# Substitutions in a minibinder against an anaerobic ribonucleotide reductase activator

The target is the anaerobic ribonucleoside-triphosphate reductase-activating protein from Myxococcota, or possibly one domain of it. The site lies near its C-terminus, where a β-strand offers backbone hydrogen bonds beside a patch of hydrophobic side chains.

Target sequence: MQLRVAQMVNDTEAEGPGRRFALWVQGCSLRCPGCCNPEMFSADKGGALHDVDALVERILSVPALEGISVLGGEPFEQHEALAELCARVRAAGLSVMIYSGYSLAELKARQVDLSHVDLLVDGRFEQNKPETRRRWIGSTNQTLHFLSSRYSQDDARFSTPNTVELRFVNGQLTINGWPQAANAFRRR

Starting minibinder, 87 residues: MEIIKKFPLDDKGSYLIISENEILMSSWNLEPEDGPLGIIFEDEKIAKEVKESLDELLERVEFKDLKVEMEKRGDKVLLIIRDVNYQ

This is the structural model for those sequences.
């Protein structure tokens, strides 16, 4: 089973609690104004196909991860591969955090498998409503759902300042984290 | 990530970390806009130390498309991280 992935970061603190393996899926049918990742819209151009087995092996090779974060495009537009990936990394003891432009109600209506997700940030990104108080949330209309007992809103990590990371690799700058800060380096 | 320097930016939990090829910022003092990213400092001495460390990183990674500029804003100091190719 394969997942189309646009970008991966083996180790980040900007995309959820602890040290996380972050992956951005390729493909999104939503068209949120001011989306941070418009290059990830196409479902059949960009990114690369990855076997779920190979992704799991890669994730488990990174030492001291707390979990994975799945962003991108829209993770639930590849819901079967996503569910297998999440089940396998959860079985290995890692937590799963997912960002989705769909609301939790929309995801339930689509009957996607949420049973292996610990944290869900749902709702379309809205560039005119920047989040300034909740960590790892892009806009104020979005909701963080604690779908398992792995995390709770009492954890102080969810109330600290937002994070942005800049990486310089092979003469290229890659940026992830709080969308308002990351957009400062994006060209239009 | 191997940490080279860590700067506390305020007494409210803001910090900046410089590694060999990475900058991580977790801060209440970010000024994100369409354009350069600003970091506000109350203390010019700290702002100078951060600027020096950012300049060292940019030289080490040989990345010439970013510059770090320092401006006074009233009784505060703003560090600006600018993409020289940003329109």

All structures and binding effects here are computed rather than measured.

The binder's third strand pairs with the target strand running from Thr163 to Phe168, while other binder side chains cover target Phe168, Trp178 and Phe185. Each trial is built on and compared with the reference, meaning the best design so far. Substitutions are always in the binder.

## Trial 1: Met25Leu/Trp28Phe/Asn29Gly

With these substitutions in place, the binder is predicted to underperform the reference. Binder Met25 sits on the pairing strand against target Val164. In the following loop, Trp28 rests on target Thr160 and Pro161, while Asn29 has no lasting contact. The variant cannot be placed reliably on the target, and this trial does not separate the three effects.

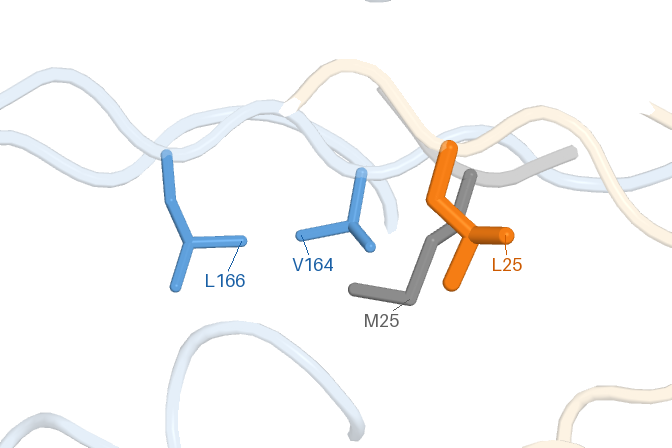
Met25Leu near target Val164 and Leu166, with the old side chain gray, the new one orange and target residues blue. Dashes in these pictures mark polar contacts in a single prediction; the text counts only contacts that most of the models share.

## Trial 2: Trp28Pro

Trp28Pro weakens predicted affinity for the target. Proline removes the broad ring lying against target Thr160 and Pro161, and it restricts the loop's backbone. Either could matter, but there is no dependable model of the complex to distinguish them.

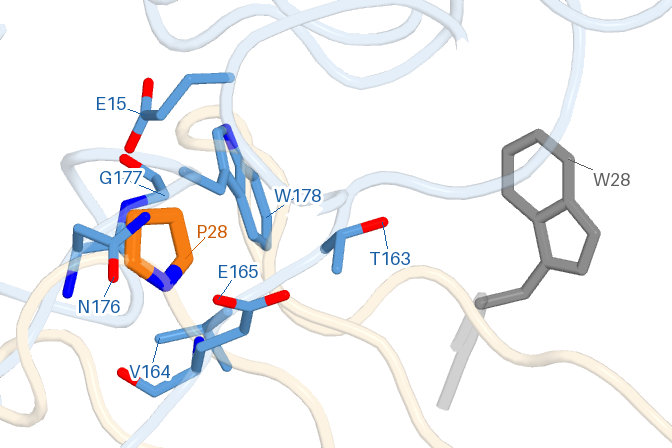
Trp28Pro overlaid on the reference pose, with target Thr163, Val164, Glu165 and Trp178.

## Trial 3: Met25Leu

For Met25Leu alone, the predicted call is reduced binding. Methionine both touches target Val164 and pairs with its backbone, whereas leucine's placement is uncertain. Both are hydrophobic, so the likely issue is shape: leucine is shorter, branched and less adaptable.

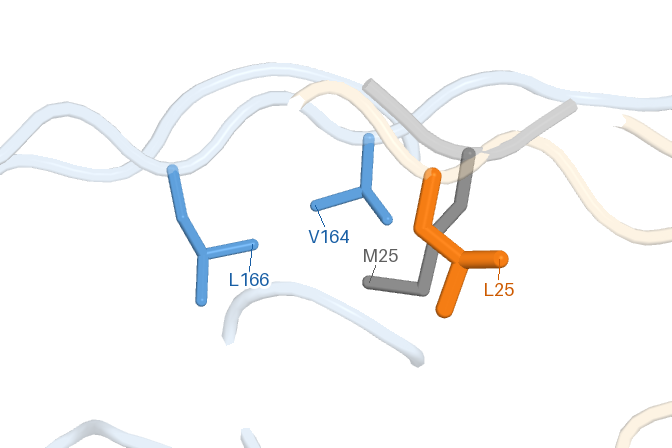
Met25Leu overlaid on the reference pose, with target Val164 and Leu166.

## Trial 4: Leu66Lys

With Leu66Lys in place, the modelled binder falls behind the reference. This leucine on the sixth strand nestles among target Phe168, Leu173 and Phe185. No clear binding arrangement emerges for lysine, plausibly because burying a charge among those nonpolar groups is costly.

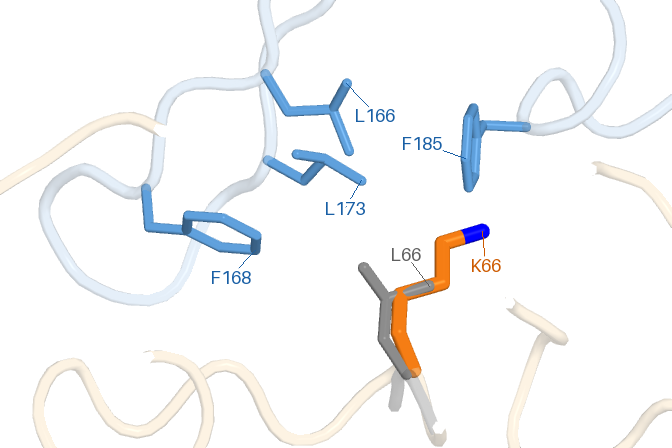
Leu66Lys overlaid on the reference pose, with target Leu166, Phe168, Leu173 and Phe185.

## Trial 5: Ile23Met

Ile23Met lowers the computed affinity. Isoleucine pairs with the backbone of target Leu166, and its side chain meets target Leu166 and Phe168. Methionine's contacts are unresolved. A β-branched residue, one that forks next to the backbone, favors strand geometry, so isoleucine may hold this segment in shape better.

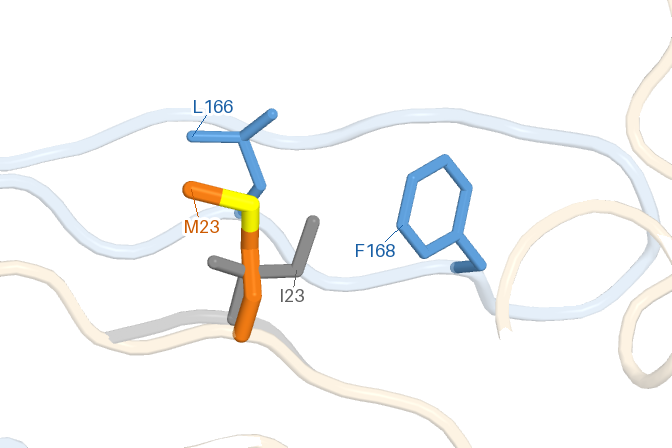
Ile23Met beside target Leu166 and Phe168.

## Trial 6: Asn21Phe

For Asn21Phe, the prediction is sharply reduced binding. Just before the pairing strand, binder Asn21 hydrogen-bonds to the backbone of target Phe168 through both its backbone and its side chain. The variant has no trustworthy bound structure. Phenylalanine cannot make the side-chain bond, and its bulk may also distort the loop.

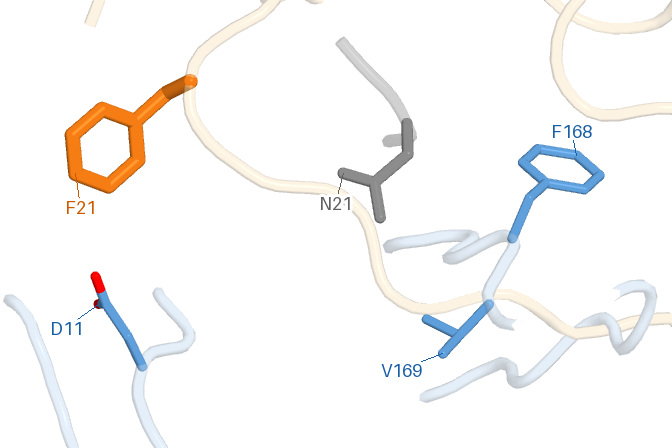
Asn21Phe overlaid on the reference pose, with target Asp11, Phe168 and Val169.

## Trial 7: Ser26Val

Carrying Ser26Val, the binder is expected to bind less well than the reference. Serine ends the pairing strand with hydrogen bonds to target Thr163 and the backbone of target Pro161. Valine's position is uncertain, but it lacks a hydroxyl and probably fits this polar spot poorly.

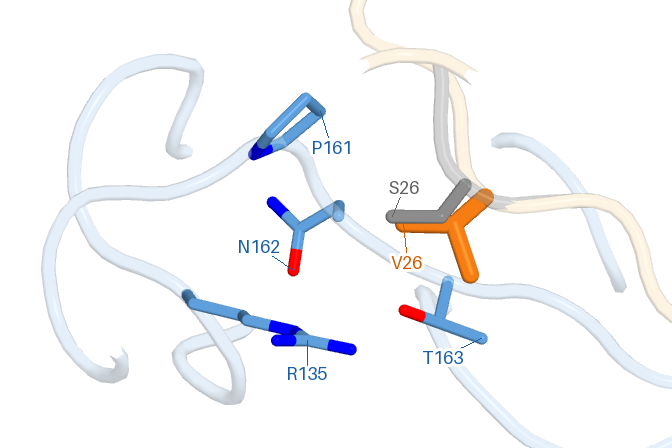
Ser26Val overlaid on the reference pose, with target Arg135, Pro161, Asn162 and Thr163.

## Trial 8: Asp34Asn/Ile81Leu/Asn85Leu

This combination weakens predicted affinity. Binder Ile81, on the seventh strand, leans on target Phe185. In the binder's loops, Asp34 has no consistent partner and Asn85 only grazes target Arg187. Altered packing against Phe185 is one possible cause, but the variant's contacts are unknown and no substitution is isolated.

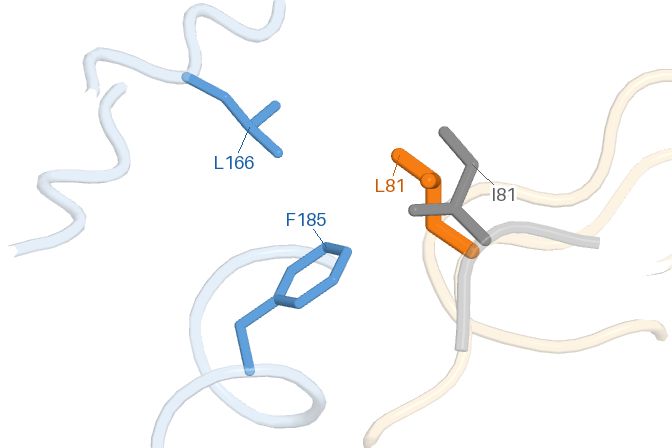
Ile81Leu beside target Leu166 and Phe185.

## Trial 9: Phe63Arg

The computed verdict on Phe63Arg is reduced binding. From a binder loop, phenylalanine covers target Phe168, Gly171, Gln172 and Leu173. Arginine yields no convincing complex, and its charged end presumably suits this largely nonpolar surface poorly. The starting design remains the reference.

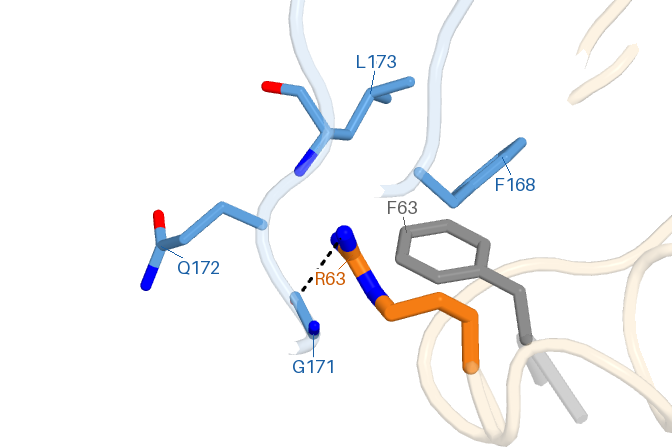
Phe63Arg beside target Phe168, Gly171, Gln172 and Leu173.

## Trial 10: Pro36Ala

With Pro36Ala in place, the binder is predicted to outbind the reference. This fifth-strand position has little direct contact: proline brushes target Ala184, and alanine brushes Ala184 and Phe185.

The more telling changes are elsewhere. Binder Gly35 gains a backbone hydrogen bond with target Ala184 and binder Asp83 settles against target Phe185, although binder Ser26 loses its bond to target Thr163. Removing the proline ring may free the neighboring backbone to approach the target. Pro36Ala is carried forward.

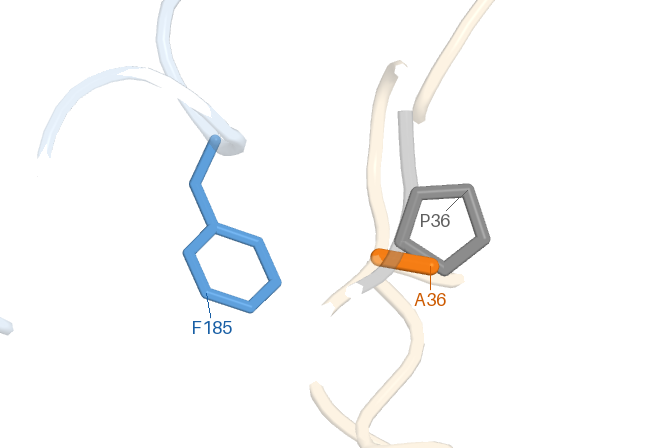
Pro36Ala beside target Phe185.

## Trial 11: Leu37Ala

Leu37Ala leaves predicted affinity about where it is. Leucine, also on the fifth strand, contacts target Ala181 and Phe185, while alanine keeps only Phe185. Binder Ile23 and Asp83 lose their packing against target Leu166 and Phe185, respectively. Possibly in compensation, binder Ser26 regains its bond to target Thr163, and binder Asp65 forms a salt bridge with target Arg187. The reference keeps leucine.

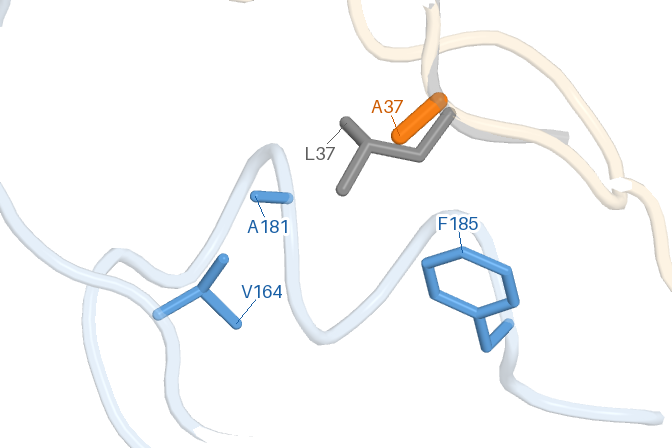
Leu37Ala beside target Val164, Ala181 and Phe185.

## Trial 12: Val61Arg

For Val61Arg, the predicted call is weaker binding. Valine on the binder's helix presses against target Phe168, which arginine hardly contacts. Binder Asn21 also loses its side-chain bond to that residue's backbone, and binder Ile23 its packing with target Leu166. A long, charged side chain seems to unsettle this hydrophobic cluster, and valine stays.

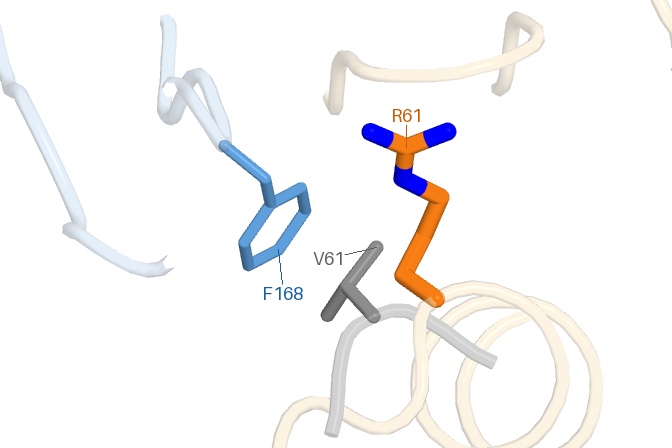
Val61Arg beside target Phe168.

## Trial 13: Ser26Val/Leu30Tyr/Ile81Asn

With this set in place, the modelled binder falls far short of the reference. Beforehand, binder Ser26 bonds to the backbone of target Pro161, loop residue Leu30 lies against target Trp178, and Ile81 meets target Phe185. The new contacts cannot be assigned. Ser26Val is unfavorable alone in the starting design, and a bulkier residue at 30 or a polar one at 81 may add to the cost.

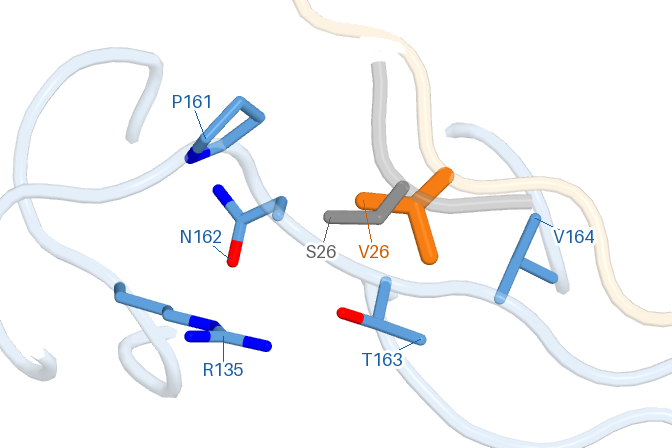
Ser26Val overlaid on the reference pose, with target Arg135 and Pro161 through Val164.

## Trial 14: Glu22Leu

Glu22Leu improves predicted affinity for the target. On the pairing strand, glutamate makes a salt bridge with target Arg167 but also sits close to the negative charge of target Glu165. Leucine lies against both residues, while binder Ile23 loses side-chain contact with target Leu166.

Relief of repulsion, together with the added packing, probably outweighs the lost salt bridge. Charged side chains have nonpolar stems that a leucine can use. Glu22Leu joins Pro36Ala in the reference.

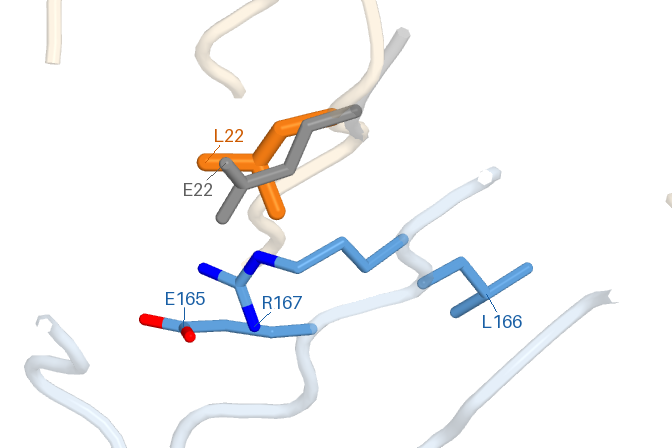
Glu22Leu beside target Glu165, Leu166 and Arg167.

## Trial 15: Leu24Thr/Ser27Ile/Phe63Met

Here the prediction is greatly enhanced binding. On the pairing strand, Leu24 contacts target Glu13, Thr163 and Glu165, whereas threonine concentrates on Glu165 and adds a hydrogen bond to it. In the next loop, Ser27Ile gives up a backbone bond with target Asn162 and only skims Pro161 and Asn162. Phe63Met keeps target Phe168 but drops its other contacts.

Elsewhere, binder Tyr15 gains a hydrogen bond to target Arg135, and binder Ile23 and Met25 both close onto target Leu166. Threonine's hydroxyl and strand preference offer a plausible explanation, but no single substitution can be credited. All three are carried forward.

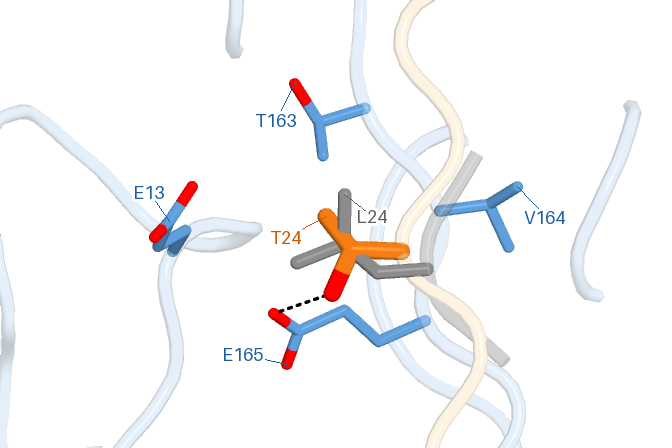
Leu24Thr beside target Glu13, Thr163, Val164 and Glu165.

## Trial 16: Tyr15Arg/Leu37Gly/Asp83Pro

With these substitutions, the binder is predicted to underperform the reference. Tyr15, on its second strand, hydrogen-bonds to target Glu13 and Arg135. Arginine forms a salt bridge with Glu13 but brings a like charge close to Arg135. Leu37Gly reduces packing against target Ala181, Ala184 and Phe185 to glancing contact with the last two, and Asp83Pro loses touch with Phe185.

Contacts along the pairing strand also shift, with some gains but the loss of the bond from binder Thr24 to target Glu165. Repulsion, thinner packing and the poor strand propensities of glycine and proline could all contribute. None of these substitutions is kept.

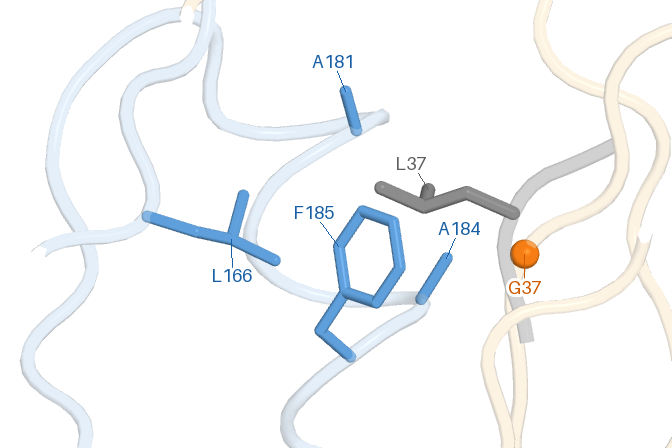
Leu37Gly beside target Leu166, Ala181, Ala184 and Phe185.

## The resulting design

The best design in the series carries Glu22Leu/Leu24Thr/Ser27Ile/Pro36Ala/Phe63Met. It is predicted to bind far better than the start, and its interface is modelled with confidence.

Final sequence: MEIIKKFPLDDKGSYLIISENLITMSIWNLEPEDGALGIIFEDEKIAKEVKESLDELLERVEMKDLKVEMEKRGDKVLLIIRDVNYQ

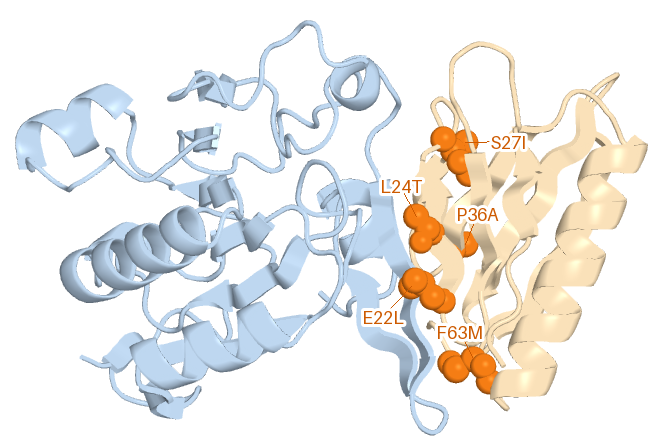
The whole final complex, with the target pale blue, the binder pale orange and side chains that differ from the start as orange spheres.

## What this target wants from a binder

The predictions favor a strand-pairing core, with the backbones of binder Asn21, Ile23 and Met25 bonded to target Phe168, Leu166 and Val164, respectively. Side-chain shape appears to matter, since even hydrophobic replacements at 23 and 25 fare worse. At the ends of this segment, the small polar Asn21 and Ser26 are preferred to the nonpolar alternatives tried.

Facing target Glu165 and Arg167, uncharged residues are favored: leucine at binder position 22 and, as part of a combination, hydrogen-bonding threonine at 24.

Target Phe168 and Phe185 call for nonpolar cover, supplied by binder Leu57, Leu58, Val61, Met63, Leu66 and Leu37, the last of which tolerates alanine. Binder Trp28 covers target Pro161, and binder Leu30 and Pro32 meet target Trp178. Alanine is preferred at binder position 36, perhaps because it lets Gly35 bond to target Ala184.

The predictions argue against positive charges at binder positions 61, 63 and 66, proline at 28 or 36, and salt bridges that also place a side chain beside a like charge.